User: How does a small helical binder hold a site where greasy side chains lie among acids and amides, spread over helices and loops? The target is an MPN domain-containing protein from Mucorales, possibly just one domain of it, and the minibinder has 85 residues.

Target sequence: MTIQVGPRAFALPLLHAAKHPEALVCGVLLGQVHADGSLDVKTGIPFFHHWTSMSPMLEIALQQAELAAKQLDLKVIGWYQANARNKDNALHENAVRVANVIKKNSGDAIVFMVNNDKMGQLHDIKDGSVISPYIFRENQWRGVKQAFSKDSEVVLSYEETYPKVRGMFSSGSYNRLVDFDEHLEDVSLSWLEYCRST

Starting binder: SDDEELANKILYEALVDIIETFFKILKKKKYSNKELEKFLEEFIEHFKVFMDRYKDVNSEEIKELMSQFLTLLKDMLDDVKKKNQ

A model of the two together, with the target as the first chain:
Amino acid sequence: MTIQVGPRAFALPLLHAAKHPEALVCGVLLGQVHADGSLDVKTGIPFFHHWTSMSPMLEIALQQAELAAKQLDLKVIGWYQANARNKDNALHENAVRVANVIKKNSGDAIVFMVNNDKMGQLHDIKDGSVISPYIFRENQWRGVKQAFSKDSEVVLSYEETYPKVRGMFSSGSYNRLVDFDEHLEDVSLSWLEYCRST
Amino acid sequence: SDDEELANKILYEALVDIIETFFKILKKKKYSNKELEKFLEEFIEHFKVFMDRYKDVNSEEIKELMSQFLTLLKDMLDDVKKKNQ
């Protein structure tokens, strides 16, 4: 079954990482799980850019994200993460634990790991290699071959995704992204605005 | 002023959302006593930072709600610590 990824879901991990370039960033992906097992990954919600305890504040963020997703007729169906170190693109146990919870709650899930060493290429992005998706197959989280190519199990749903990403970076729109960490420091900032925008 | 009243409304709503979500998590999850102790300790530390950020809010209702919730959290933590001794 094919997993469809919308432009806002593809862009969000990159915008988040760009705003906080030397921090671990993470958040969730929102979309639909269809009865045939296909996923439609539409948008997301940015959570953290500080290395903090993941336990209580992560549970708060996940519960509030589930409520926000429900208002959009979506589910929390994925996790994204950019590790703090430039060369560390691996899917570590901390991300796997969260991904497993999301999969249990929604029936299926996807993980996007940002390849930090490719973030410098976003000004002329031409393929999806900056993100490594992982899906759960054969009782394991596995990388996706040729991700975001037309023959892949994970594809982009919008033909103009790469030009859109280039535009977001040239306009500096990542500076306006607000995550849950920032919301807790100033509650007037909306960490849910991104997922509510089209 | 109208700006102050709006700011208080936004803060009140954020505070209620945090409190409601806290109780939803506890109802939904089956923590062991040791897990609950760690959860409460970490949550209390985060909530204290939130309270300090808004300590000068011009609303006795909001100040009282924050104080009451912190007292409840500390009482819950004390109860859990006694069970873990």

Model: It has to cover the nonpolar surface while leaving polar groups with partners or water. At the start, binder T21, I25, F39, E42, F43 and H46 lie along a helical target stretch comprising P56, M57, E59, I60, Q63 and Q64. Binder K28 and K29 form salt bridges with target E66 and E59, respectively. At a second patch, binder I10, L11, A14, F50 and Y54 surround target V187, and binder R53 meets target E185. Every structure and outcome here reflects how a prediction model sees the interface, not a laboratory measurement.

User: What does A14→G/F50→Y do in the first round?

Model: The pair is predicted to bind more weakly, so the start remains the current lead. Both original residues rest against target V187, and the variant has no reliable placement. Glycine may loosen the first helix, or tyrosine's hydroxyl may suit the nonpolar patch poorly, but the two effects cannot be separated.

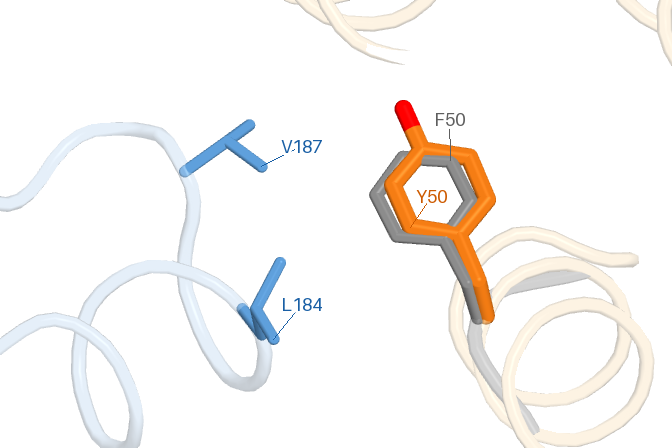
F50→Y overlaid on the earlier design's pose, with the old side chain gray, the new one orange, and target L184 and V187 blue. Dashes in these pictures mark polar contacts in a single prediction; some don't hold up in repeat predictions, and the text doesn't count them.

User: What about K24→Q/H46→E?

Model: Predicted affinity rises sharply, and this becomes the current lead. On the first helix, K24 only grazes target Q63 and L67, whereas Q24 hydrogen-bonds to Q63. On the second, H46 leans on target M57, while E46 lies against both P56 and M57 and hydrogen-bonds to the M57 backbone. Binder F39 also picks up target E59. Better-matched polar partners plausibly explain the gain, though neither swap can claim it alone.

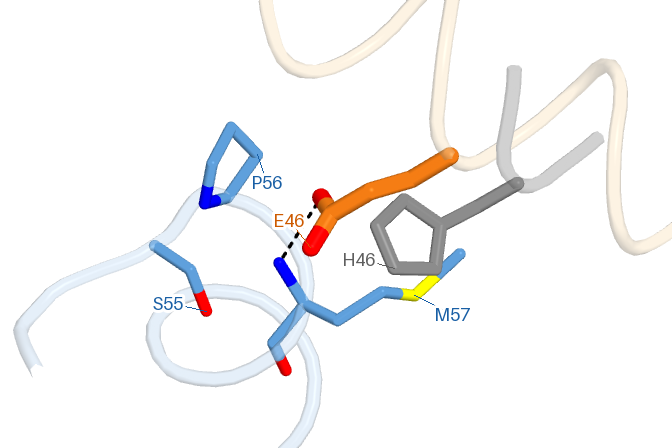
H46→E beside target S55, P56 and M57.

User: With those in place, how does A14→L fare?

Model: It comes out far behind in the prediction. Alanine's methyl group sits against target V187, and with leucine there the model cannot settle on a binding arrangement. The likely reading is that this spot on the first helix has little spare room.

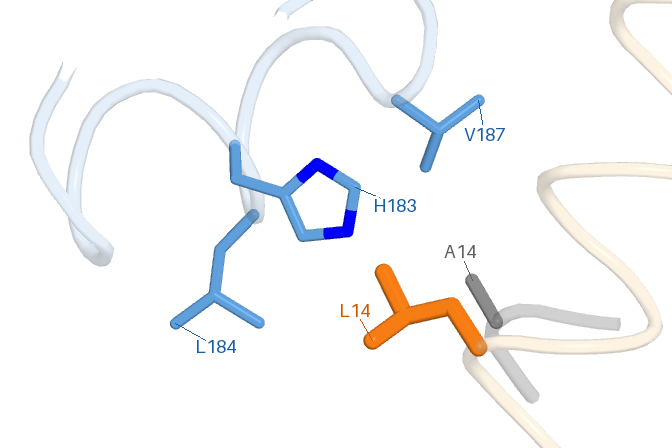
A14→L near target H183, L184 and V187.

User: And F39→V/R53→L, both on the second helix?

Model: Predicted binding is greatly reduced. F39 covers target P56 and E59, but the shorter valine hardly reaches P56. L53 rests on target E185, where the current lead's R53 only skims L184 and E185. Binder T21 also stops packing against target Q64. Losing the aromatic cover may outweigh the new contact, although either swap could be responsible.

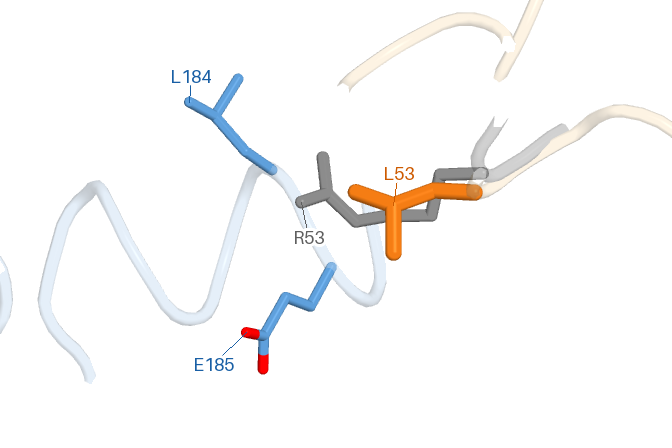
R53→L next to target L184 and E185.

User: What happens with I18→W/T21→I?

Model: Predicted affinity falls steeply. On the first helix, I18 lightly touches target I60, Q64 and L184, while T21 fits against I60, Q63 and Q64 and hydrogen-bonds to Q64. No dependable complex emerges for the variant. Isoleucine lacks threonine's hydroxyl and tryptophan may crowd its neighbours, so both are suspects.

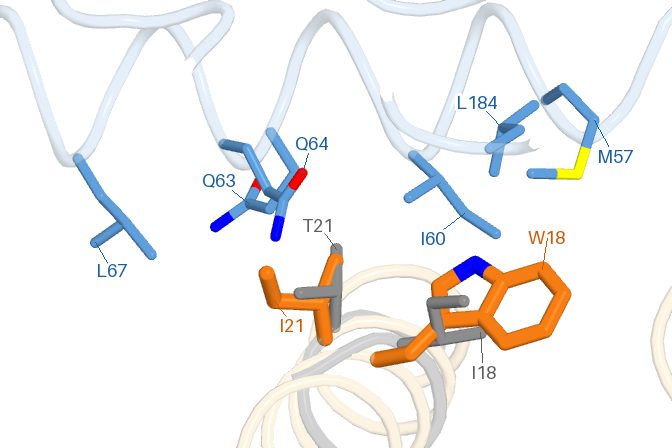
I18→W and T21→I among target M57, I60, Q63, Q64, L67 and L184.

User: How does L11→F compare with the current lead?

Model: It is predicted to bind much more weakly. L11 belongs to the first helix's cluster around target V187, and phenylalanine leaves the binder's position uncertain. Both side chains are hydrophobic, which suggests that the rigid ring's size or shape is the trouble.

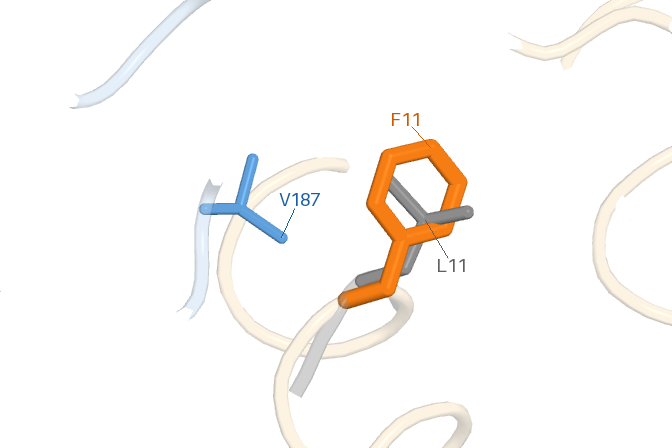
L11→F beside target V187.

User: What does Y54→E do?

Model: This swap lands far behind in the prediction. Y54, on the second helix, lies against target V187 and hydrogen-bonds to the target backbone from L184 through V187. The variant yields no trustworthy geometry, but glutamate removes the ring and would bring negative charge near target E185 and D186, probably a poor exchange.

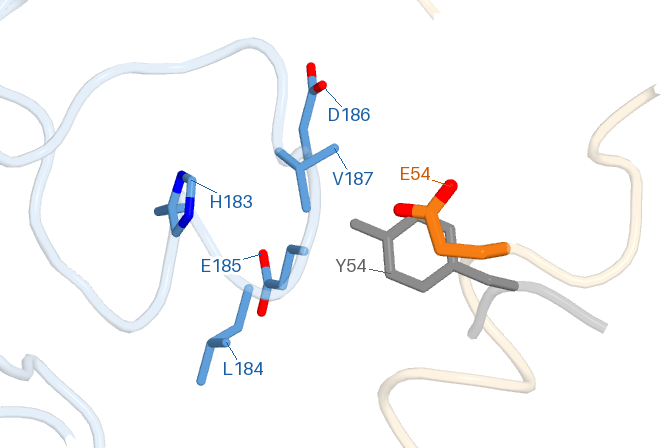
Y54→E with target H183, L184, E185, D186 and V187.

User: And T21→G by itself?

Model: There is a large fall in predicted affinity. Glycine gives up threonine's hydrogen bond to target Q64 and its close fit against I60, Q63 and Q64, keeping only a faint touch on I60. Binder Q24 also loses its bond to target Q63, and binder F39 its contact with target E59. Threonine thus appears to help seat the surrounding interface.

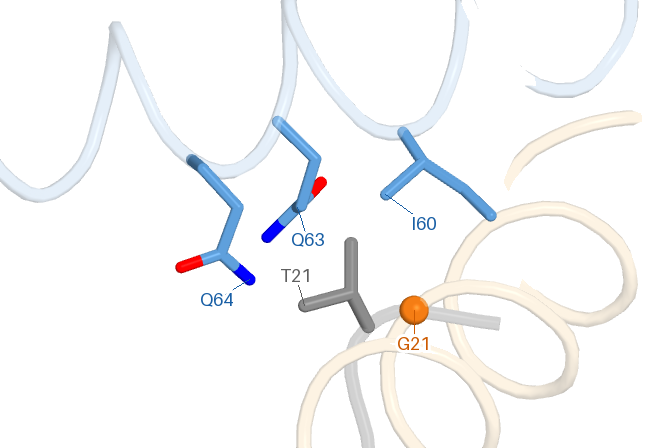
T21→G facing target I60, Q63 and Q64.

User: One helical turn along, what about I25→W?

Model: Predicted binding is strongly reduced. I25 nestles against target E59, I60 and Q63, while the tryptophan variant cannot be placed with confidence. An indole is probably too bulky where the two helices meet.

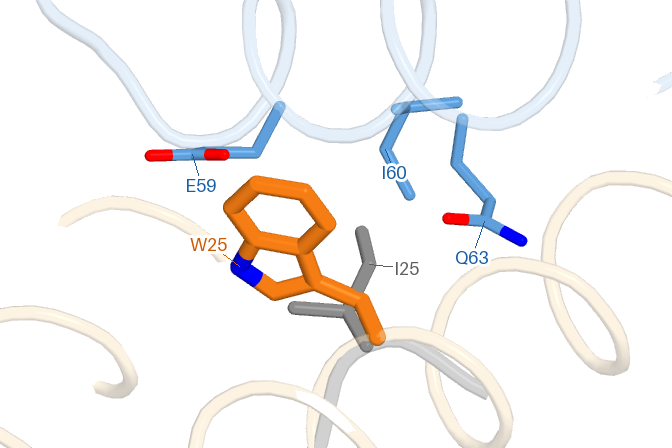
I25→W overlaid on the earlier design's pose, with target E59, I60 and Q63.

User: How does the round with K28→R go?

Model: Arginine comes out far behind in the prediction. From the end of the first helix, it keeps lysine's salt bridge to target E66 and adds a hydrogen bond to target Q63, while binder F39 slips off target E59. These contacts do not explain so large a drop.

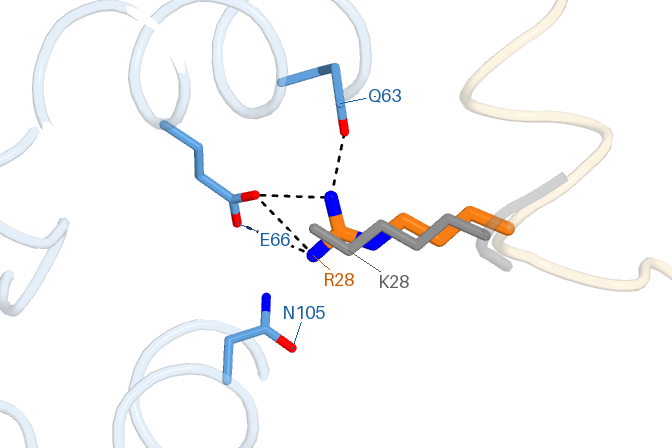
K28→R near target Q63, E66 and N105.

User: What comes of F22→N?

Model: The variant is predicted to bind far more weakly, and its docking is unresolved. F22 makes only glancing contact with target I60, so direct contact explains little. Its ring may instead brace the first helix within the binder's own core, which a small polar asparagine would do poorly.

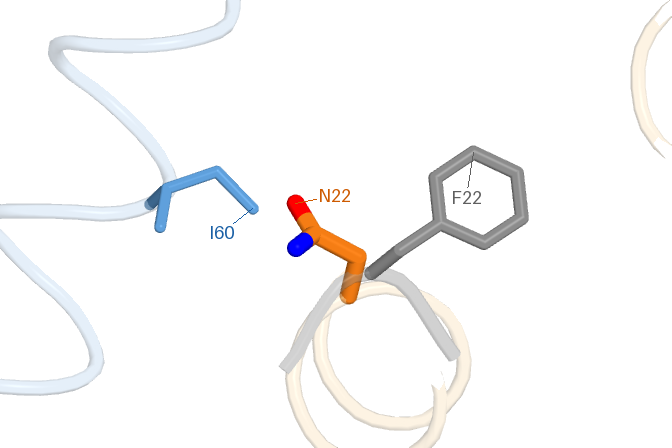
F22→N overlaid on the earlier design's pose, beside target I60.

User: And K29→E/E46→G?

Model: Predicted affinity falls a long way. K29, in the binder's loop, pairs with target E59, and E46 engages target P56 and M57. No clear bound arrangement remains. Reversing the charge could repel E59, while glycine removes a contacting side chain and may soften the second helix, so the cause could be either or both.

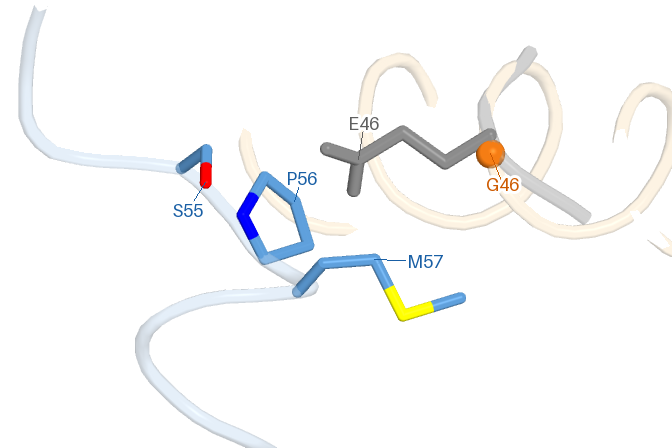
E46→G overlaid on the earlier design's pose, with target S55, P56 and M57.

User: What does A7→F do?

Model: It is predicted to bind more tightly, and F7 joins Q24 and E46 in the current lead. A7, early in the first helix, has no consistent contact with the target, whereas phenylalanine reaches target V187. The ring probably extends the hydrophobic cover over that valine from a position with room to spare.

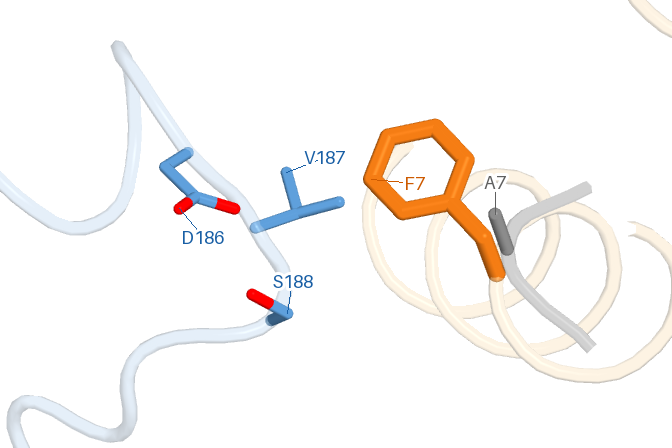
A7→F near target D186, V187 and S188.

User: From there, how does I18→A fare?

Model: Predicted binding is much reduced, with no convincing placement of the binder. I18 only brushes target I60, Q64 and L184, so its contacts understate its apparent role. It may fill space between the two patches or support the binder's fold. The earlier tryptophan variant is consistent with a need for medium size, though it carries another swap too.

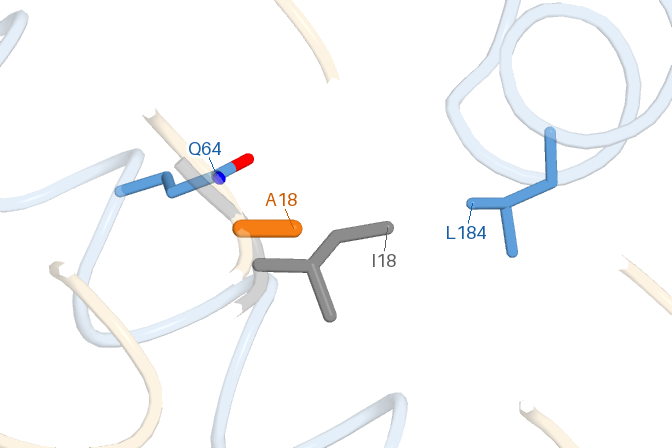
I18→A with target Q64 and L184.

User: What about K29→N/F39→L?

Model: The pair trails the current lead by a wide margin in the prediction, and its interface cannot be read reliably. Neutral asparagine cannot reproduce K29's salt bridge to target E59, and leucine lacks the flat ring that F39 lays on target P56. Either loss could matter, but neither position is changed alone in these rounds.

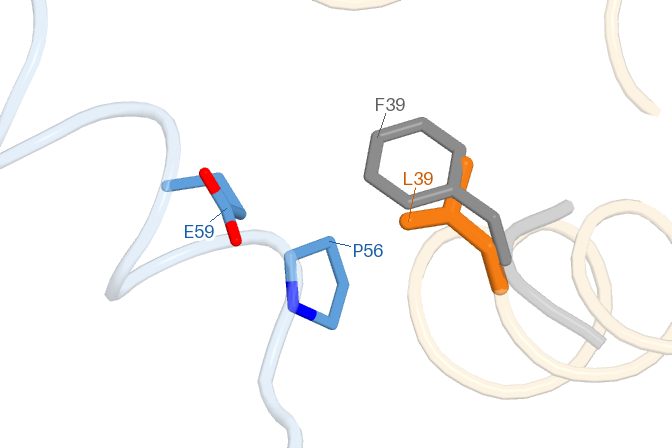
F39→L beside target P56 and E59.

User: And I10→K?

Model: Predicted affinity rises, so the swap enters the current lead. I10, on the first helix, touches target V187; lysine keeps that contact and also reaches target S188. Its long carbon chain can presumably do the packing while its charged tip stays in water. The nearby target acids might favor that charge, although no salt bridge appears.

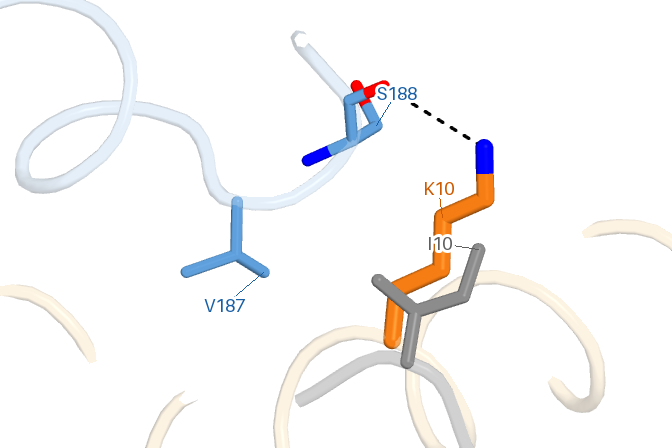
I10→K next to target V187 and S188.

User: Which design comes out best overall?

Model: The one carrying A7→F/I10→K/K24→Q/H46→E. It is predicted to bind far more tightly than the start, with a confidently modelled interface.

Final binder: SDDEELFNKKLYEALVDIIETFFQILKKKKYSNKELEKFLEEFIEEFKVFMDRYKDVNSEEIKELMSQFLTLLKDMLDDVKKKNQ

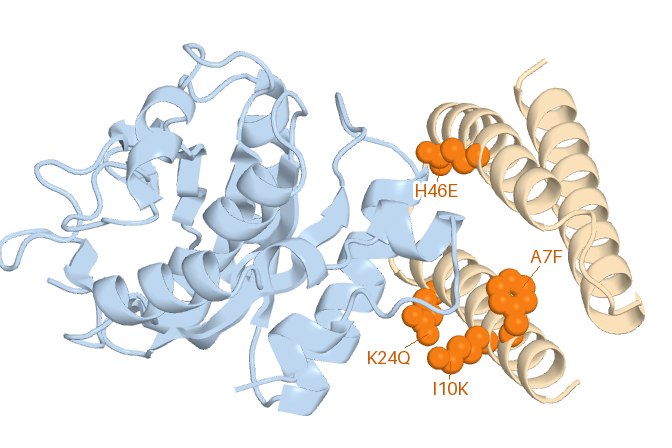
The whole final complex, with the target pale blue, the binder pale orange, and side chains that differ from the start as orange spheres.

User: So what does this target want from a binder?

Model: Around target V187, the predictions favor a fitted nonpolar enclosure: aromatic binder F7 and F50, aliphatic L11, small A14 and the long chain of K10. Binder Y54 adds both a ring and hydrogen bonds to the target backbone.

Along the helical patch, they favor compact binder T21 and I25 against target I60, with binder F39 and F43 over target P56. Polar partners border that packing: binder T21 with target Q64, Q24 with target Q63, and E46 with the target M57 backbone. Binder K28 and K29 answer target E66 and E59. The outcomes supporting Q24, K29, F39, E46 and F50 all come from paired swaps, so their individual worth is less certain.

The predictions argue against extra bulk at binder positions 11, 14 and 25, glycine at 21, arginine at 28 and an acid at 54. They also favor keeping hydrophobic I18 and F22, even though both scarcely meet the target.